How a small helical binder meets a Mur ligase C-terminal domain

The target is a Mur ligase C-terminal domain-containing protein from a Gammaproteobacteria bacterium, and the sequence shown may be only one domain of it. The binder is a 65-residue miniprotein. Every structure here is modelled and every effect on binding is a computed prediction; nothing has been measured, and whether any design really binds is unknown.

Target sequence: MKKKKELVQLAFSKSDLIDKSIEALLTFERLQHRYEILGIRNGLTYINDSKSTNISSLLTAVNSTERLYGKRKVVLICGGDSKNQDFSKIKKGALDSLKKILIYGKDKENIINEIGDKADCLLVEDLEDAVNKSRTVSIKGDVVLLSPSCASTDMFLDYKDRGDKFRELSGFS

Starting binder sequence: MYSDETIKRLAKVVKQIEKTLKKLDEDSEEGIELQALAAMLLHDLKQNEPIEEILKEIEEFIEKI

Predicted structure:
């Protein structure tokens, strides 16, 4: 009796600490839209990295996603106002883990000119078109990653608006 | 499922993440990497996956910076 009661209390205490850790991570505002794993819908994992406005953040997201899901499973959505960033400086091989890159936004032509020889790229009309096309090129177990590497104000109010639209288009509340 | 040691380590690491992120510029390379590592930890926790490796990676990252 005494030993069983202690095990029940211990299990309850462990669950509370895990829940508190989850809540702490969820409520830290800087994690929203920064590699936010939304969940799985129809066999595809959706990751919202709408806070990404530069190449460094893009490469971090790409590397993190390869670590979690492996090679050739990730469809990247990127684009927007690049703020004259030089995408040609992305090292050859840095994008090799990606299955495909869907490029939208103000600077999509410049971006594909700079990385089209380093990855399998497709121009799309907007974020909605990107999400729709990501489903057609994906199979069960694949990942749809929004990591724009660009400012959002060409088509959105801010990066939160962009991230919220991606969440909606992906089928999450 | 997680050991007592792992759960206490988790609580410590979460506090270290919060403290470290308050010090880092959110757009710095270190800030971006730590935020992604924290998101991976959150994912593994919600999926009830093993967390010892990601906890170790976060600890080593914070110590390095």
């Amino acid at each position: 009796m005494k030993k069983k009661k202690e095990l029940v209390q211990l299990a309850f205490s462990k669950s509370d600490l895990i829940d508190k850790s989850i809540e702490a991570l969820l409520t830290f505002e800087r994690l929203q839209h920064r590699y936010e794993i939304l969940g799985i819908r129809n066999g595809l994992t959706y990751i919202n990295d709408s806070k990404s406005t530069n190449i460094s953040s893009l490469l971090t997201a790409v590397n993190s996603t390869e670590r979690l899901y492996g090679k050739r499973k990730v469809v990247l959505i990127c684009g927007g106002d690049s703020k004259n960033q030089d995408f040609s400086k992305i090292k050859k091989g840095a994008l090799d883990s990606l299955k495909k890159i869907l490029i939208y936004g103000k600077d999509k032509e410049n971006i594909i000119n700079e990385i089209g020889d380093k990855a399998d790229c497709l121009l799309v009309e907007d974020l909605e078109d990107a999400v729709n096309k990501s489903r057609t090129v994906s199979i069960k177990g694949d990942v749809v990653l929004l990591s724009p590497s660009c400012a959002s104000t060409d088509m959105f109010l801010d990066y939160k608006d962009r991230g919220d639209k991606f969440r909606e288009l992906s089928g999450f509340s | 499922m997680y050991s007592d040691e792992t759960i206490k380590r988790l609580a410590k690491v979460v506090k270290q993440i919060e403290k470290t992120l308050k010090k880092l510029d959110e757009d710095s390379e270190e800030g971006i990497e730590l935020q992604a590592l924290a998101a991976m930890l959150l994912h593994d926790l919600k999926q009830n996956e093993p967390i010892e490796e990601i906890l170790k990676e976060i600890e080593e990252f914070i110590e390095k910076i």

The starting design lays two helices across the target. On helix 1, the binder's Ile7, Leu10, Val14 and Leu21 follow a largely greasy strip from the target's Leu17 and Ile18 to Phe28. On helix 2, the binder's Leu41, Leu42 and Leu45 cover the target's Ile22, Leu25 and Leu26. Charges frame this core: the binder's Asp4 pairs with the target's Lys14, Glu26 with Arg30 and Lys51, and Asp27 with Arg34. This design is the first baseline, and each new design is compared with the best so far.

What happens if the binder's Leu21Phe and Gln35Leu mutations are made together? Leu21, on helix 1, packs on the target's Phe28, and its backbone hydrogen-bonds to Arg30; Gln35, on helix 2, lies against Leu31 and Arg34. The pair is a poorer predicted binder, so the baseline stays. The model finds no placement it can trust, so there are no new contacts to read, and the blame cannot be divided.

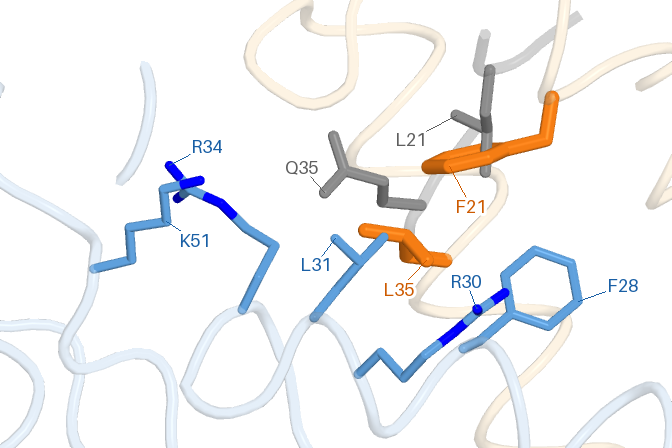
Close-up of Leu21Phe and Gln35Leu, with old side chains gray, new ones orange, and the target's Phe28, Arg30, Leu31, Arg34 and Lys51 blue. The close-ups each come from a single predicted structure, whose polar contacts are dashed; the text follows the consensus of the predictions, so the two can differ.

Can helix 2 carry a charge at position 39? Ala39Glu replaces a small residue that only grazes the target's Tyr35 and Ile37. The modelled interaction is essentially unchanged, and the baseline is kept. Glu39 still only grazes the same two residues, so the added charge probably finds no firm partner.

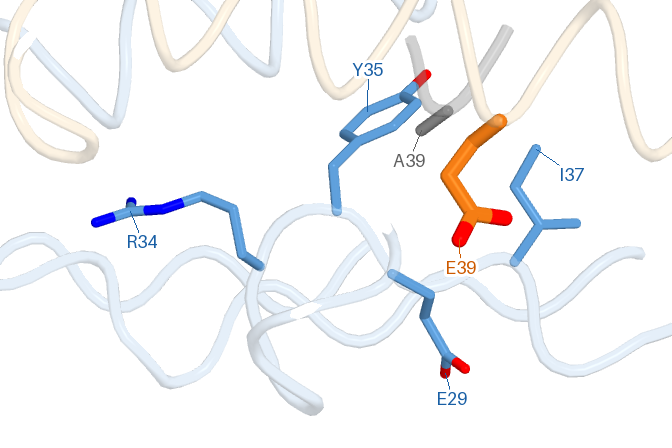
Close-up of Ala39Glu with the target's Glu29, Arg34, Tyr35 and Ile37.

What do Gln35Thr and Glu57Met do together? The binder's Gln35 packs on the target's Leu31 and Arg34, while Glu57, on helix 3, sits loosely near Arg67. Predicted binding stays about level, and neither mutation is carried forward. Thr35 keeps both old contacts and Met57 now packs on Arg67, but the binder's Glu26 loses its salt bridge with Arg30. These changes may offset one another.

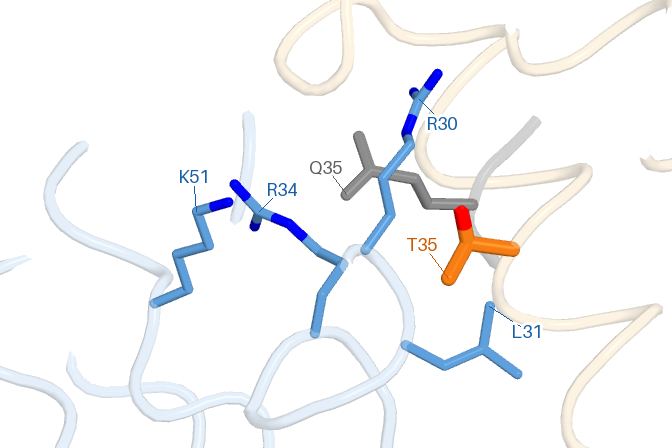
Close-up of Gln35Thr with the target's Arg30, Leu31, Arg34 and Lys51.

Does the binder need its Tyr2? In the loop before helix 1, Tyr2 packs on the target's Ile18, and its backbone hydrogen-bonds to Lys14. With Tyr2Val, the design comes out about equal to the baseline, which remains in place. Val2 makes no lasting contact with the target, which suggests that this end of the binder adds little to the prediction.

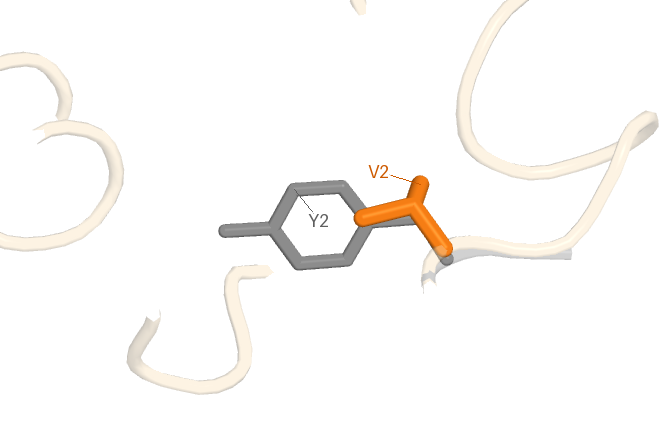
Close-up of Tyr2Val, with the old binder laid onto the new pose and no target residue near enough to be drawn.

Is there room for more bulk on helix 1, with Val14Leu and Lys22Tyr? Val14 packs on the target's Ser21 and Leu25; Lys22 comes only loosely near Arg30. No real change is predicted, and the baseline stands. Leu14 holds the same two contacts and Tyr22 is as loosely placed as Lys22 was, so the extra size appears tolerated without being rewarded.

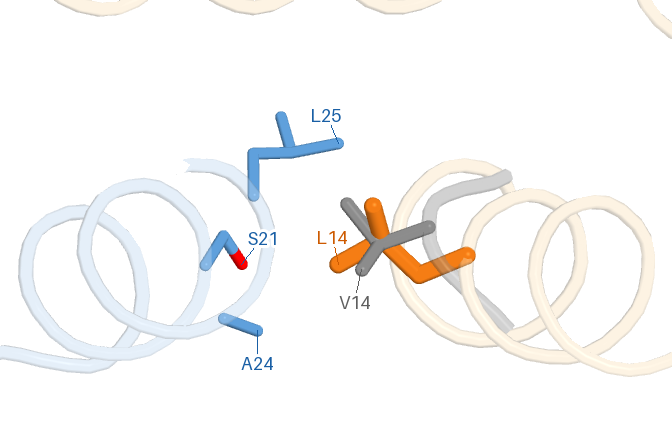
Close-up of Val14Leu with the target's Ser21, Ala24 and Leu25.

What if Glu57 alone changes, as Glu57Ile? This helix 3 residue has only a glancing contact with the target's Arg67. The result is another near tie, and Glu57 is retained. Ile57 is just as peripheral, so losing the negative charge probably costs little where no firm salt bridge was present.

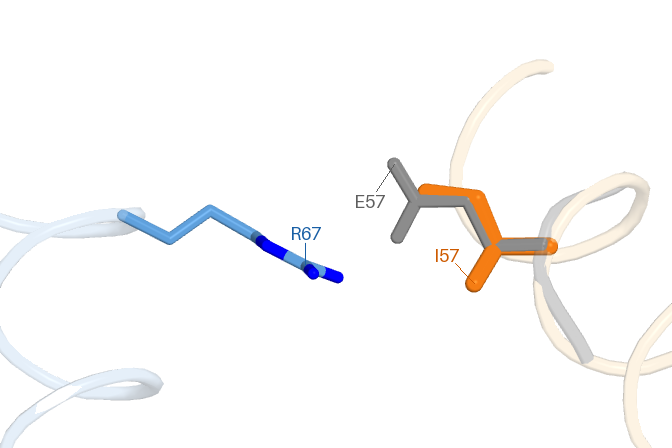
Close-up of Glu57Ile with the target's Arg67.

Can a charged residue stand in for the binder's Leu21? Leu21Lys alters the residue that packs on the target's Phe28 and hydrogen-bonds through its backbone to Arg30. Predicted binding is again about the same, and Leu21 stays in the baseline. Lys21 still packs on Phe28, perhaps through the greasy part of its long chain, though the backbone bond to Arg30 is gone.

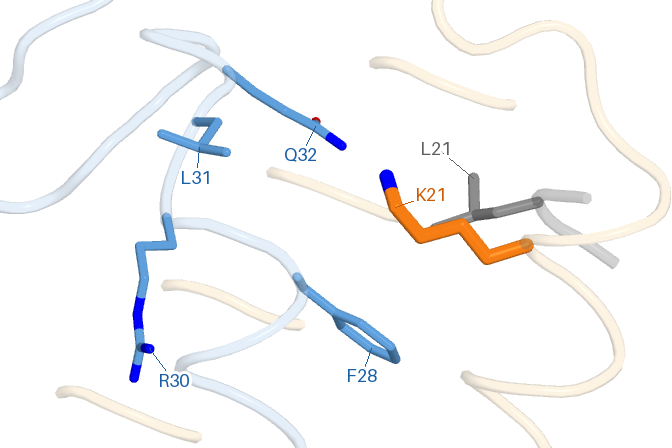
Close-up of Leu21Lys with the target's Phe28, Arg30, Leu31 and Gln32.

What does Glu26Pro do in the loop between helices 1 and 2? Glu26 forms salt bridges with the target's Arg30 and Lys51. The modelled interaction gets stronger, and Pro26 joins the baseline. Yet Pro26 only brushes the target's Leu31, so contacts do not explain the gain; proline's stiffness may suit the loop.

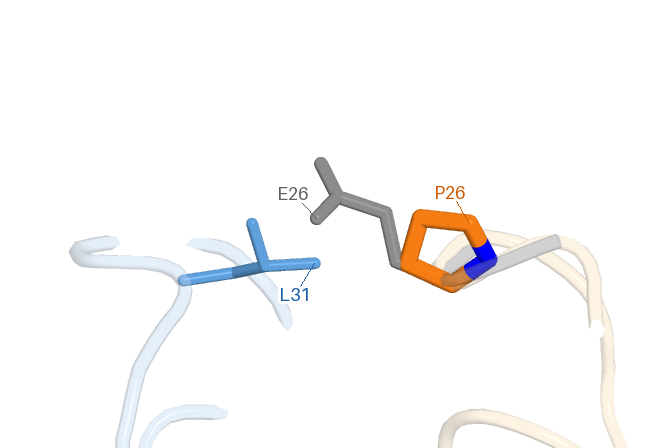
Close-up of Glu26Pro, with the old binder laid onto the new pose, and the target's Leu31.

How does the binder respond to Leu10Glu with Asp27Glu? In the new baseline, Leu10 packs on the target's Ser21, while Asp27 holds Arg34 by a salt bridge and a backbone hydrogen bond. This design is a poorer predicted binder and is set aside. The pose shifts: Glu10 packs on Ile18 and hydrogen-bonds to Ser21, while Glu27 keeps only the salt bridge. A charge among greasy neighbors may be unfavorable, but the pair does not isolate it.

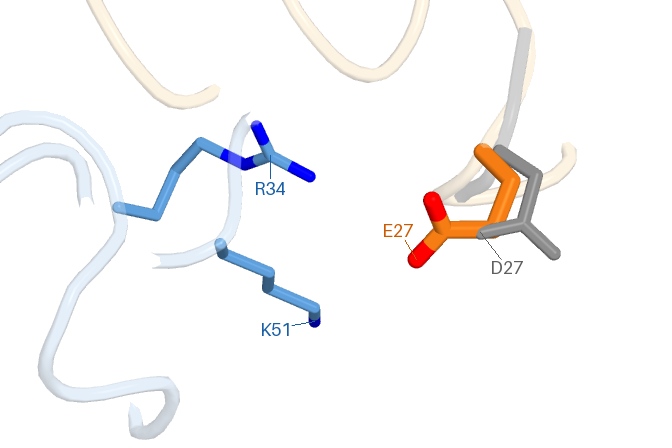
Close-up of Asp27Glu, with the old binder laid onto the new pose, and the target's Arg34 and Lys51.

What if two helix 1 leucines shrink, through Leu10Ala and Leu21Ala? They pack on the target's Ser21 and Phe28 respectively. The modelled interaction becomes much weaker, and both leucines stay. Ala10 hardly reaches Ser21, although Ala21 still meets Phe28. Lost greasy surface is a likely cause, shared between the two in an unknown proportion.

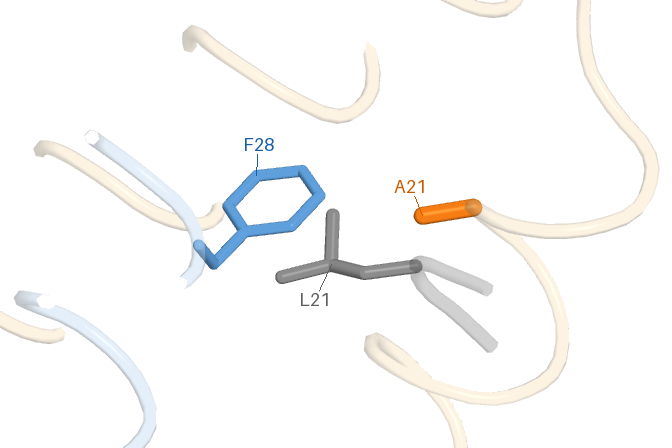
Close-up of Leu21Ala with the target's Phe28.

What follows from Asp4Glu and Leu41Trp? Asp4, early in helix 1, pairs with the target's Lys14; Leu41, on helix 2, packs on Leu25. Predicted binding falls sharply, and the baseline is unchanged. No reliable placement emerges. Glu4 keeps the negative charge, so the much larger Trp41 is the likelier obstacle, though this remains untested alone.

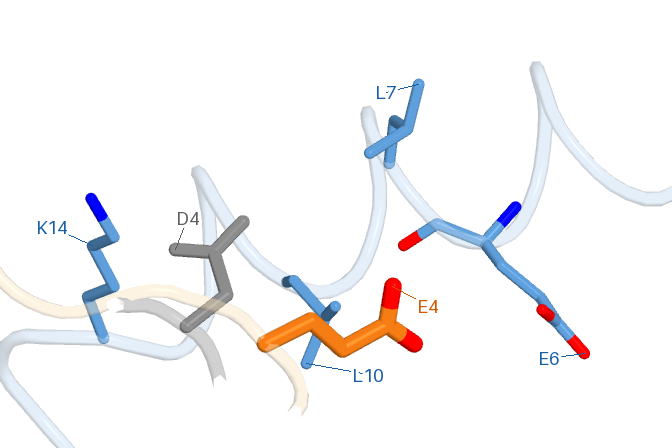
Close-up of Asp4Glu, with the variant laid onto the earlier design's pose, and the target's Glu6, Leu7, Leu10 and Lys14.

Could Glu29Gln and Leu42Tyr serve helix 2? Glu29 packs on the target's Thr60 and forms a salt bridge with Arg67, while Leu42 fills a greasy patch of Ile22, Leu25 and Leu26. The design is a far poorer predicted binder, and neither mutation is kept. Its pose is too uncertain to interpret. A bulkier, more polar Tyr42 may fit that patch badly, but the lost charge at 29 could also matter.

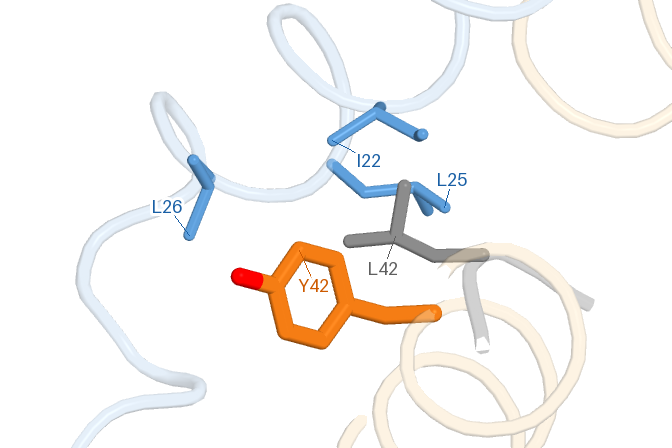
Close-up of Leu42Tyr with the target's Ile22, Leu25 and Leu26.

How much trimming does helix 1 accept, with Ile7Val and Val14Ala? Ile7 packs on the target's Lys14, Leu17 and Ile18, and Val14 on Ser21 and Leu25. The modelled interaction weakens greatly, leaving the baseline as it was. Val7 keeps all its contacts, whereas Ala14 loses Leu25 and the pose shifts. The smaller side chain at 14 may contribute, but the mutations are not separated.

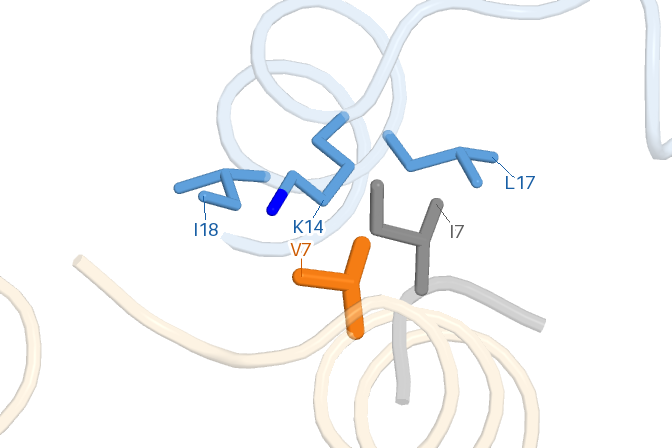
Close-up of Ile7Val with the target's Lys14, Leu17 and Ile18.

Can helix 2 take Glu33Pro and Leu37Ser? Glu33 hydrogen-bonds to the target's Ser64 and pairs with Arg67; Leu37 packs on Leu68. Predicted binding drops by a large margin, so both original residues remain. Pro33 only skims Thr60, Ser37 finds no stable partner, and the pose moves. Losing a charge partner and a greasy contact together plausibly hurts.

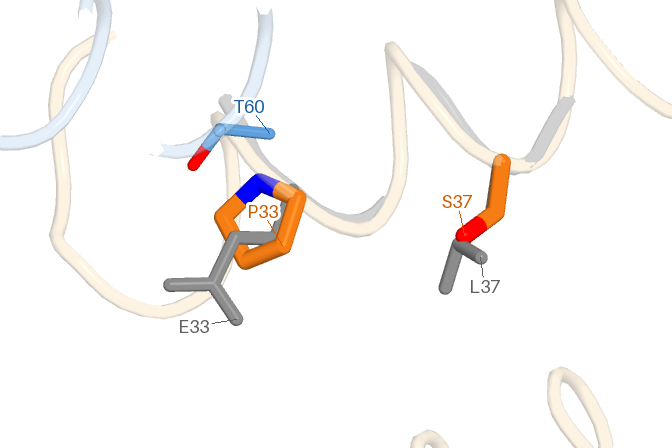
Close-up of Glu33Pro and Leu37Ser, with the old binder laid onto the new pose, and the target's Thr60.

What if helix 1 takes Ile7Ala and Glu18Ile? Ile7 packs on the target's Lys14, Leu17 and Ile18, and Glu18 lies on Phe28. This is a better predicted binder, and both mutations enter the baseline. Ala7 keeps its three contacts, while Ile18 packs on Ala24 and Phe28. The pose shifts, and the binder's Glu29 loses Thr60 and Arg67. A greasy residue probably suits Phe28 better than a charged one, although the pair shares the credit.

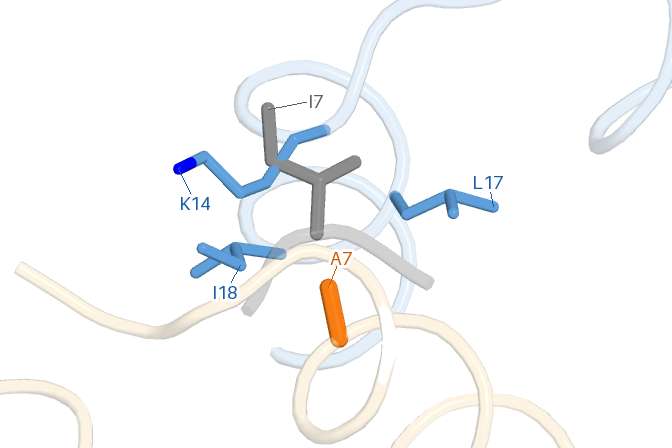
Close-up of Ile7Ala with the target's Lys14, Leu17 and Ile18.

What do Ala39Asn and His43Phe bring to helix 2? Ala39 packs on the target's Tyr35, and His43 on Ile37. The modelled interaction gets stronger, and both mutations are adopted. Asn39's side chain hydrogen-bonds to the backbone of Leu31 and Arg34, while Phe43 packs on Ile37 and Gly39. Added polar and greasy contacts may both help; their shares are unknown.

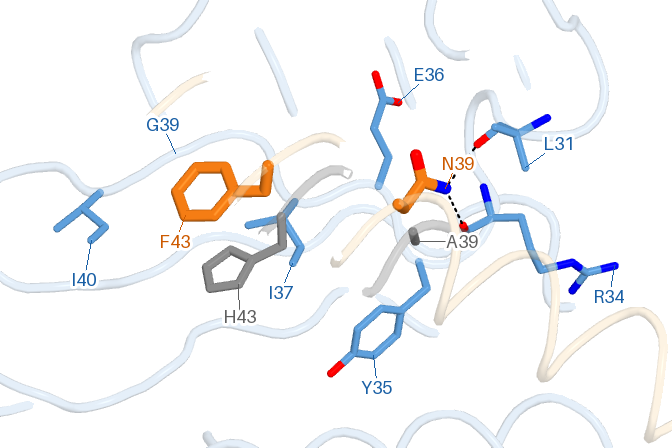
Close-up of Ala39Asn and His43Phe with the target's Leu31, Arg34, Tyr35, Glu36, Ile37, Gly39 and Ile40.

The overall best is this latest baseline, carrying Ala7, Ile18, Pro26, Asn39 and Phe43. It is a far better predicted binder than the starting design, with a confident modelled interface.

Final binder sequence: MYSDETAKRLAKVVKQIIKTLKKLDPDSEEGIELQALANMLLFDLKQNEPIEEILKEIEEFIEKI

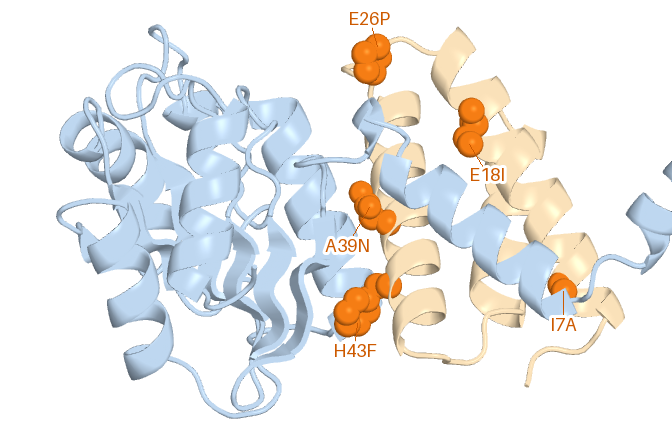
The whole final complex, with the target pale blue, the binder pale orange, and the side chains that differ from the start shown as orange spheres.

What does this target want from a binder? The predictions favor a greasy face on helix 1: leucine at 10, valine or leucine at 14, and isoleucine at 18 against the target's Ala24 and Phe28. Position 7 can be as small as alanine, at least beside Ile18. Position 21 tolerates lysine, but alanine there, combined with Leu10Ala, accompanies a large loss.

On helix 2, leucines at 41 and 42 suit the target's greasy patch; bulky aromatic replacements appear only in failing pairs. Asparagine at 39 and phenylalanine at 43 are favored together, while glutamate at 39 brings nothing. An acid at 33 can answer the target's Arg67, and one at 27 its Arg34. In the loop, proline at 26 is favored even at the cost of two salt bridges.

Positions 2 and 57 look forgiving. What to avoid is a charge or a cut in size at 10, alanine at 14, and proline at 33, with the caution that each was tried only alongside another mutation.